Q: How does a nanobody grip a helical surface where greasy leucine, isoleucine and tyrosine side chains mingle with polar glutamines and asparagines?

A: It has to cover the nonpolar groups without depriving the polar ones of hydrogen bonds. Here that surface belongs to a Moraxella nucleotidyltransferase domain-containing protein. All structures and binding changes come from a model's predictions, not from measurements.

Q: The target sequence is: MTNNLSNNIPITLIIYQVCQDKGVKPLHAIESGSRAWGFASPDSDYDVRLIYRHEPDWYLRLYAGKDTFEFIENDLFNVPFDIGGWDVRKALQLLHKSNAVIFEWFNSPIMYHSDNQFLQAIQAVQNEFFDPKAIFYHYQGMAKNASGELELDKPIKLKNGFICFERC

The starting nanobody, our first baseline, is: QVQLVESGGGLVQAGGSLRLSCAASGYTFSIKILGWYRQAPGKERELVAGILRLSDITYYADSVKGRFTISRDNAKNTVYLQMNSLKPEDTAVYYCAAAILGGGGKIYWGQGTQVTVSS

Computed backbone of the complex, before any changes:
Amino acid sequence: MTNNLSNNIPITLIIYQVCQDKGVKPLHAIESGSRAWGFASPDSDYDVRLIYRHEPDWYLRLYAGKDTFEFIENDLFNVPFDIGGWDVRKALQLLHKSNAVIFEWFNSPIMYHSDNQFLQAIQAVQNEFFDPKAIFYHYQGMAKNASGELELDKPIKLKNGFICFERC
Amino acid sequence: QVQLVESGGGLVQAGGSLRLSCAASGYTFSIKILGWYRQAPGKERELVAGILRLSDITYYADSVKGRFTISRDNAKNTVYLQMNSLKPEDTAVYYCAAAILGGGGKIYWGQGTQVTVSS
């Protein structure tokens, strides 16, 4: 029994099945919680984060549809299991704004799935949209809330011990 | 509510081939994922291969990639595992599994079929 694919079903297959049920295609899926960043115990939750796409017709509509979804299953792995999904257009808009969370999703050490063409495209442009100041202030705020004190300097490398971007 | 019956196991020399079959019956409409697991004596059960019921998305353990192929025939409610280039370390009881997602999730298991690969 392993924490990822132990005695049940590969998380990758669950991601594909959930996407099929939602009528979307998975592009990039990773672990975002304590398991990804070295804090996990055997009883830690699974926090899967997913970037997905609709068929092209969906993006041509006059009014955009829902650009997120969630799938929660409490009994499947004997610990809580959560998939949080963002549509690719939403993910790209956040990347353009240098959102720290989307950079975390692209740099997680635990990857359940990634479309090769999509990942190569993100890697080709990721550094263009990386804004160290925006990332710094995001993690400075998180550290301040957690500690009640202001921390300075390179919080990207210090947050919860380590944040690894693609070129670590 | 779902019954799974494996067949096709047996004794085979190293380098040989076997094809396992798993017939599903009962409330099969709700099955989403089908798979094959194996358990060697003294070891934990491990995933070998999986396939979605309604698409051709598959998964294979690294130890069997290129040698084993999972497939299914939904008209017969049957999933198959074609095992080629068998090695003694493939010796195990092979189990068919079927999963339902949502509403608490559930996995159904077959009784297993023995595969023995002699050197």

Numbering runs sequentially along each chain, without an antibody scheme. In the binder's CDR3 loop, Gly104 and Gly105 make backbone hydrogen bonds to the target's Glu73. Do tyrosine in place of Gly104 and leucine in place of Gly105 make it stickier?

A: No, it is predicted to be far less sticky, with no reliable docking arrangement. The loop may need glycine's flexibility, though neither mutation can be blamed alone.

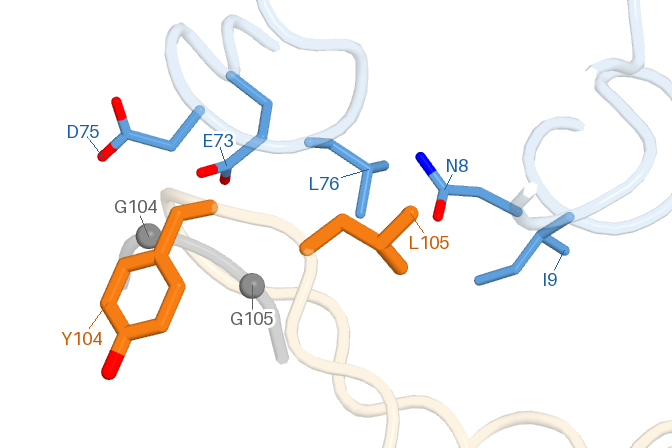
Tyr104 and Leu105 overlaid on the earlier pose near the target's Glu73, Asp75 and Leu76, with old side chains gray, new ones orange and target residues blue. Dashes in these pictures mark polar contacts in a single prediction; the text follows the consensus of the predictions, so the two can differ.

Q: Leu52, in the binder's CDR2, rests against the target's Leu13, Tyr16 and Gln17. How does isoleucine in its place stack up against the baseline?

A: Behind it in predicted binding. Isoleucine reaches the same residues, but branches closer to the backbone and presumably fits less well.

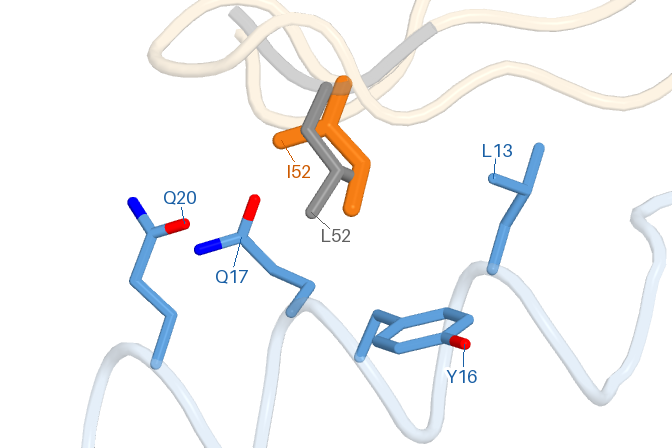
Isoleucine replacing Leu52, beside the target's Leu13, Tyr16 and Gln17.

Q: The binder's Leu101, in CDR3, lies against the target's Gln17. Which binds more tightly, the baseline or a variant with serine there?

A: The baseline, by a wide predicted margin. The variant finds no convincing pose, perhaps because small, polar serine loses leucine's nonpolar cover.

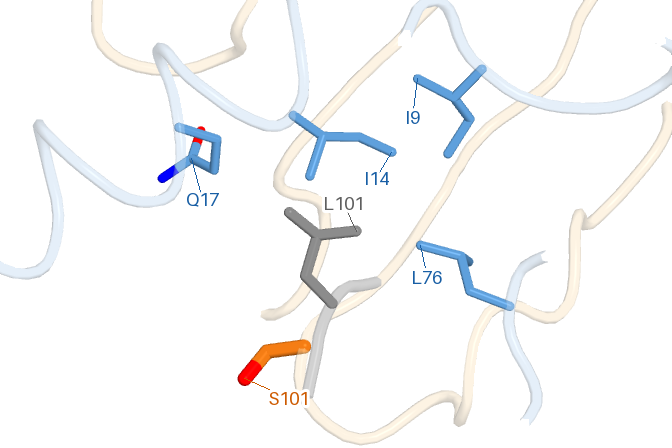
Serine replacing Leu101, overlaid on the earlier pose near the target's Ile14 and Gln17.

Q: True or false: histidine in place of that same Leu101 changes binding very little.

A: False; predicted binding deteriorates sharply, again without a dependable pose. Histidine has bulk but is flat and polar, so the position seems to need more than size.

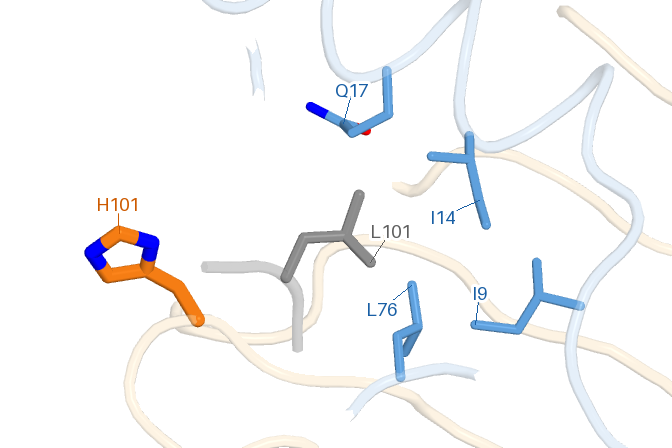
Histidine replacing Leu101, overlaid on the earlier pose near the target's Ile14 and Gln17.

Q: Would proline in place of the binder's Gly105, whose backbone bonds to the target's Glu73, bind better or worse?

A: Far worse, the model predicts, and the docking becomes uncertain. Proline restricts the backbone and lacks an amide hydrogen, either of which could upset this loop.

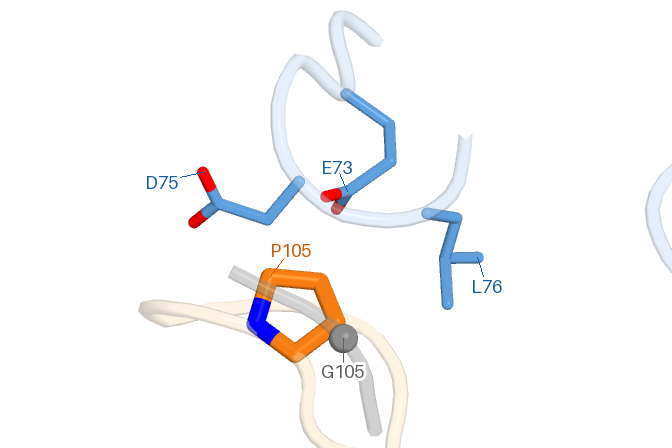
Proline replacing Gly105, with the target's Glu73, Asp75 and Leu76.

Q: The binder's neighboring Lys106 has no lasting contact with the target. Characterise the effect of valine in its place.

A: Favorable: predicted binding improves, and this becomes the baseline. Valine only grazes the target's Phe77, but the binder's Leu101 and Ile107 now pack against that ring, and Gly104 forms a backbone-to-backbone hydrogen bond with the same residue. The glycines' bonds to the target's Glu73 disappear, as does contact between the binder's Ile33 and the target's Ile14. Valine probably helps indirectly, by reshaping the loop.

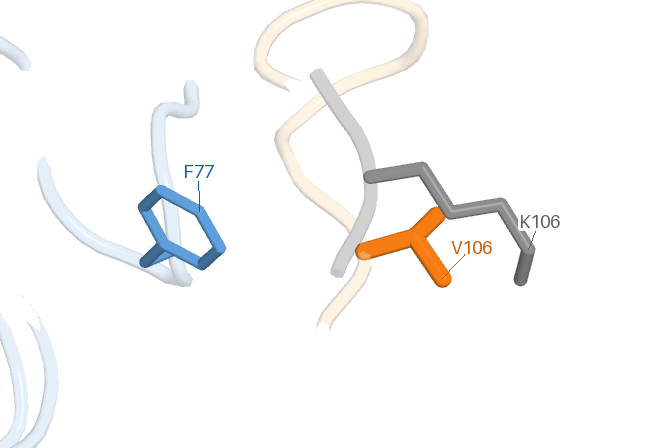
Valine replacing Lys106, beside the target's Phe77.

Q: The binder's Leu52 and Ile57 both touch the target's Tyr16. Do tyrosine in place of Leu52 and leucine in place of Ile57 make it stickier?

A: No, far less sticky in the prediction, with no trustworthy pose. The larger ring may crowd the helix, but the two effects cannot be separated.

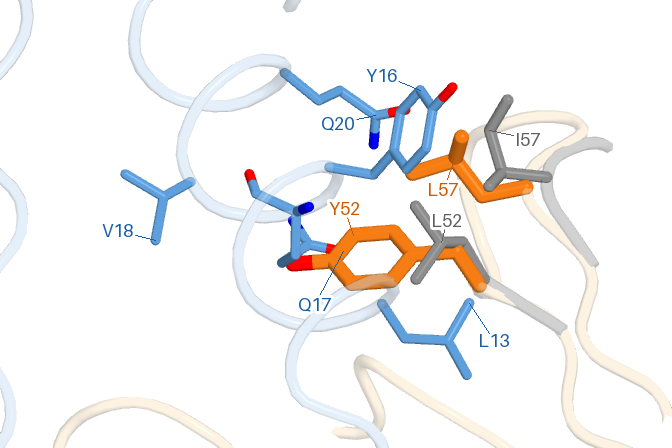
Tyr52 and Leu57 overlaid on the earlier pose near the target's Leu13, Tyr16 and Gln17.

Q: In CDR2, Ser55 hydrogen-bonds to the target's Gln20, while Tyr59 lies against its Pro10 and Leu13. How does a variant with alanine in place of Ser55 and asparagine in place of Tyr59 stack up?

A: Ahead in predicted binding, so both mutations join the baseline. Asn59 keeps tyrosine's partners. Ala55 only brushes Gln20, which now bonds to the backbone of the binder's Leu54. Smaller side chains may let the loop settle better, though neither earns individual credit.

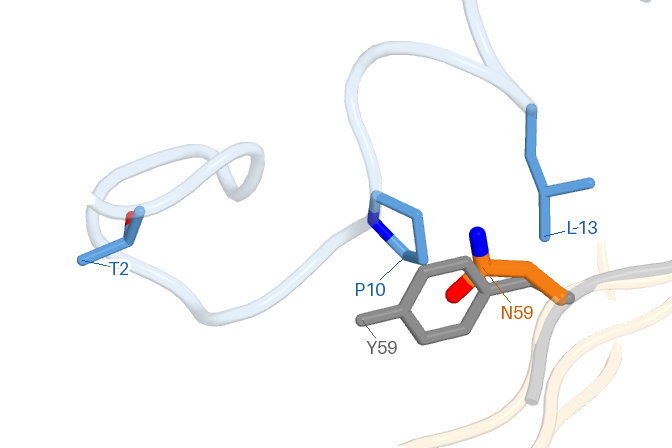
Asparagine replacing Tyr59, with the target's Thr2, Pro10 and Leu13.

Q: Ile51, also in CDR2, just skims the target's Leu13. Which binds more tightly, the baseline or a variant with valine there?

A: Neither; their predicted binding looks equivalent, and the baseline stays. Valine keeps the same faint contact, so the lost carbon probably contributes little.

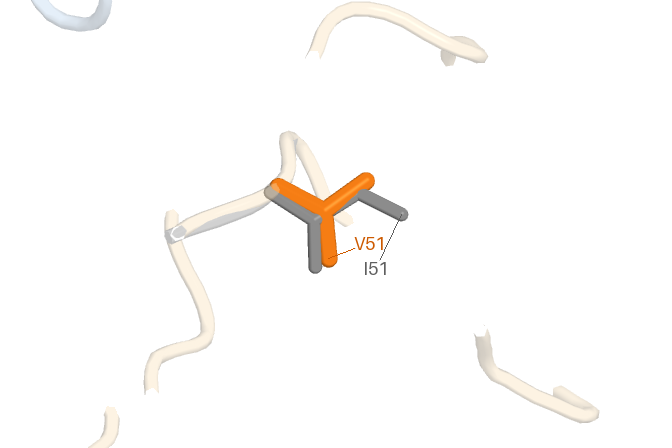
Valine replacing Ile51, with no target residue close enough to draw.

Q: The binder's Gly105 now lightly touches the target's Leu76 and Phe77. True or false: arginine in its place changes binding very little.

A: False; predicted binding deteriorates. The pose shifts, and arginine finds no stable partner. The binder's Gly102 gains a backbone bond to the target's Glu73, and Val106 meets its Asp75 and Leu76. But Leu101, Gly104 and Ile107 all release the target's Phe77, apparently a poor trade.

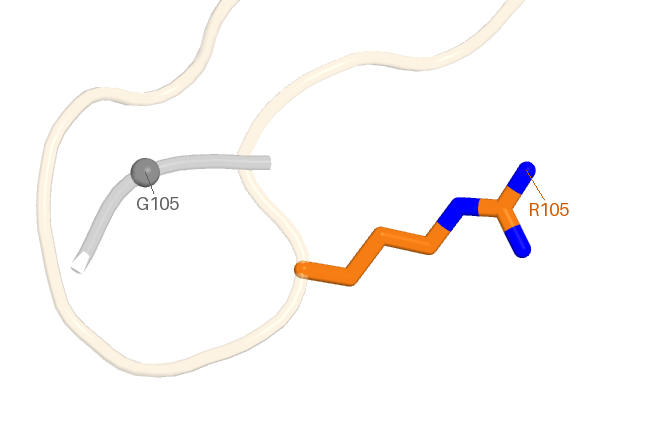
Arginine replacing Gly105, with the old binder laid onto the new pose.

Q: Would arginine in place of the binder's Leu52, against the target's Leu13, Tyr16 and Gln17, bind better or worse?

A: Much worse, by prediction, with no credible pose. A long, charged side chain probably suits this largely nonpolar patch badly.

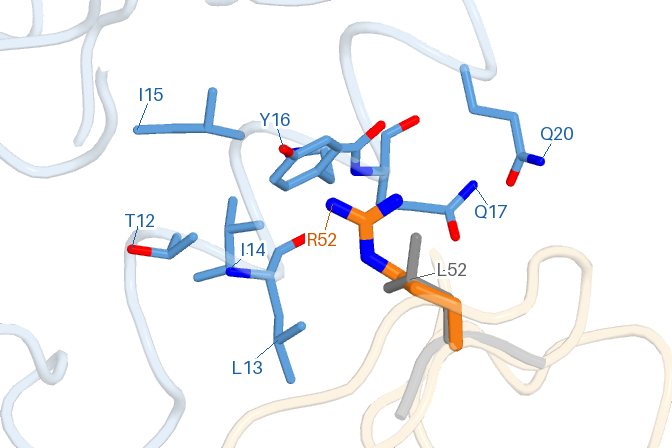
Arginine replacing Leu52, overlaid on the earlier pose near the target's Leu13, Tyr16 and Gln17.

Q: Characterise the effect of lysine in place of the binder's Gly105, beside the target's Leu76 and Phe77.

A: Unfavorable: predicted binding suffers. Lysine makes no lasting contact, and the same hold on Phe77 is lost as with arginine. Together with proline, this suggests the loop needs glycine's small size or backbone freedom here.

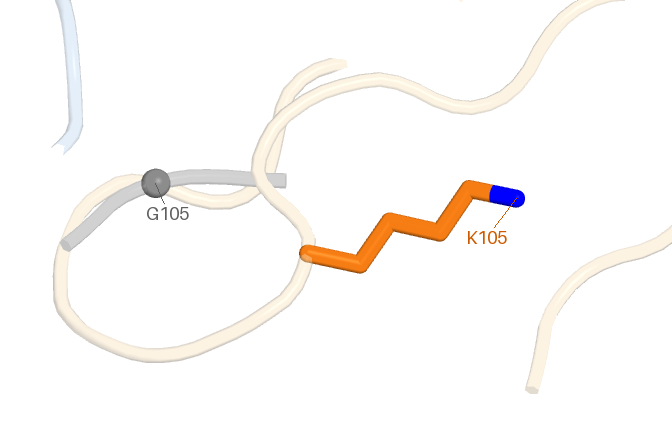
Lysine replacing Gly105, with the old binder laid onto the new pose.

Q: Does valine in place of the binder's Leu52, on the target's Leu13, Tyr16 and Gln17, make it stickier?

A: No, it is predicted to be less sticky. Valine merely grazes those residues and Gln20. Like isoleucine, it is hydrophobic, so leucine's reach and shape appear to matter too.

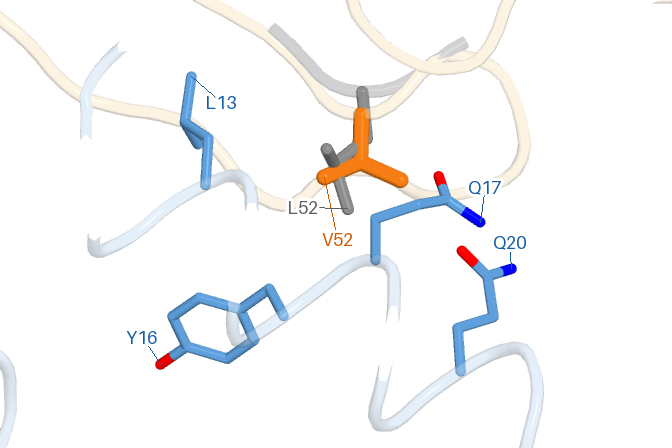
Valine replacing Leu52, beside the target's Leu13, Tyr16, Gln17 and Gln20.

Q: In the current baseline, CDR1's Ile33 sits against the target's Leu13 and Ile14, with Leu52 on the same helix. How does a variant with threonine in place of Ile33 and alanine in place of Leu52 stack up?

A: Far behind in predicted binding, with no secure pose. Both mutations remove nonpolar surface, a plausible cause, though their shares are unknown.

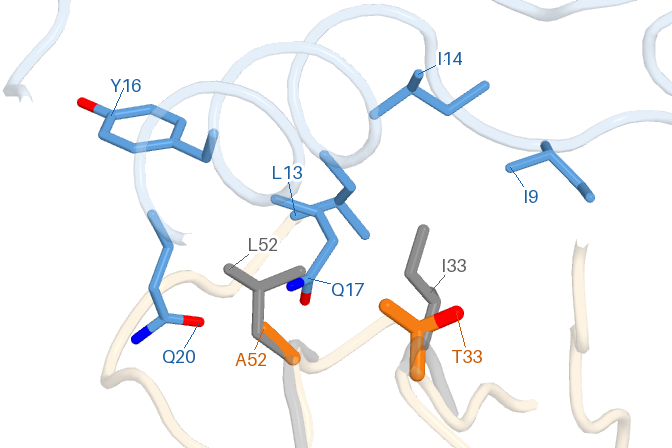
Thr33 and Ala52 overlaid on the earlier pose near the target's Leu13, Ile14 and Tyr16.

Q: The binder's Gly50 brushes the target's Leu13, and Ile107 contacts its Asn7, Ile9 and Phe77. Which binds more tightly, the baseline or a variant with aspartate in place of Gly50 and tryptophan in place of Ile107?

A: The baseline is predicted to, by far; the variant has no reliable pose. A charge beside leucine, an oversized ring, or both could be responsible.

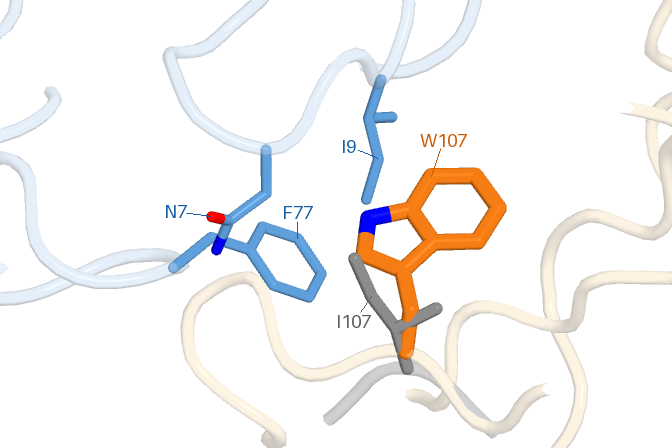
Tryptophan replacing Ile107, overlaid on the earlier pose near the target's Asn7, Ile9 and Phe77.

Q: Phe29, in CDR1, makes no consistent contact with the target. True or false: serine in its place changes binding very little.

A: False; predicted binding improves, giving a new baseline. Serine makes no steady contact either. Elsewhere, the binder's Ala55 packs against the target's Gln20, and Asn59 gains its Thr12 and Tyr16. The binder's Leu47, Leu52 and Leu54 lose contacts with the target's Pro10, Leu13 and Gln20, respectively. These exchanges don't clearly explain the gain.

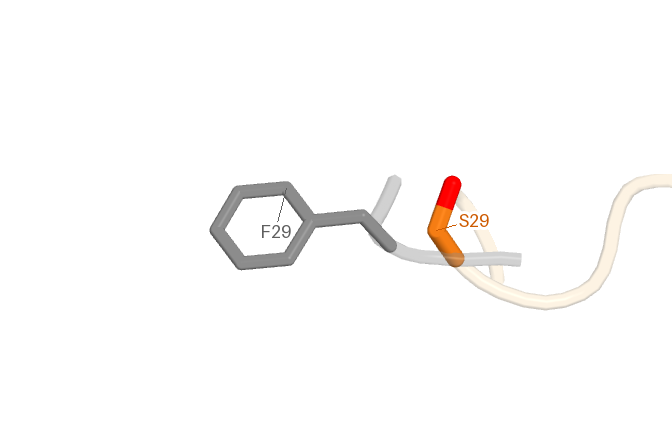
Serine replacing Phe29, with no target residue close enough to draw.

Q: Would tyrosine in place of CDR2's Gly50, which skims the target's Leu13, bind better or worse?

A: Far worse in the prediction, with no convincing pose. There is probably too little room for a ring, and crowding could also apply to the earlier aspartate.

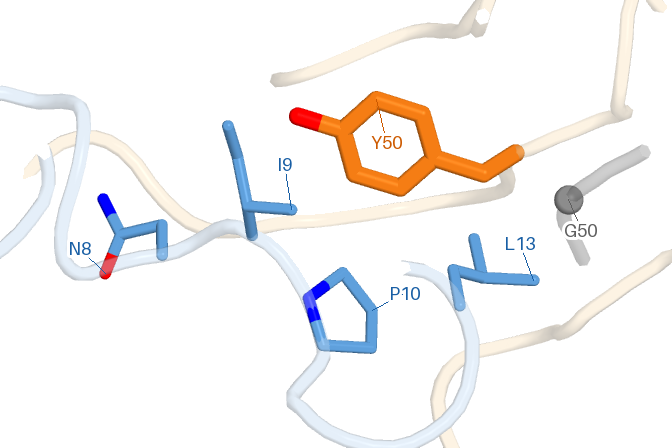
Tyrosine replacing Gly50, with the target's Ile9, Pro10 and Leu13.

Q: Which design comes out best overall?

A: The one carrying Ser29, Ala55, Asn59 and Val106. It is predicted to bind far better than the start, with a confidently modelled interface. Its sequence is: QVQLVESGGGLVQAGGSLRLSCAASGYTSSIKILGWYRQAPGKERELVAGILRLADITNYADSVKGRFTISRDNAKNTVYLQMNSLKPEDTAVYYCAAAILGGGGVIYWGQGTQVTVSS

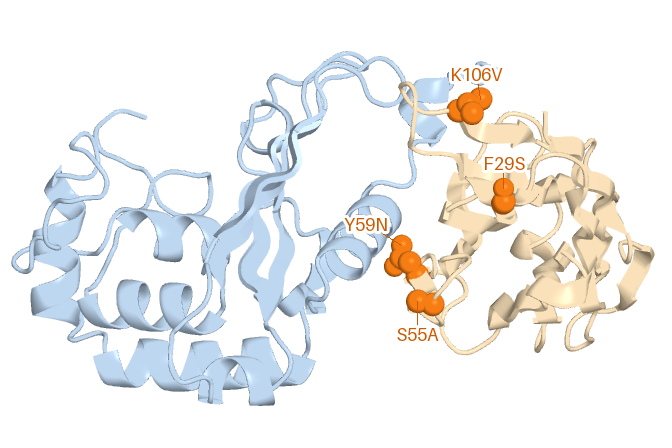
The final complex, with the target pale blue, the binder pale orange and the changed side chains as orange spheres.

Q: What does this target want from a binder?

A: The predictions favor closely fitted aliphatic side chains along the target's helix: the binder's Ile33 on Leu13 and Ile14, Leu52 on Tyr16 and Gln17, and Ile57 on Tyr16. Compact Ala55 and Asn59, tested only together, flank these contacts.

They also favor a CDR3 that holds the target's Phe77 through Leu101, Ile107 and the backbone of Gly104, supported by glycine at 105 and valine at 106. In the framework, Tyr37 and Glu44 supply hydrogen bonds to the target's Asn8 and Asn7, though neither binder position is varied.

The modelled results argue against polar replacements for the binder's Leu101, a charge or branching next to the backbone at 52, a bulky ring at 50, and proline or long basic side chains at 105. Positions with little direct contact, such as 29 and 106, still deserve attention, since changing them can improve the predicted fit elsewhere.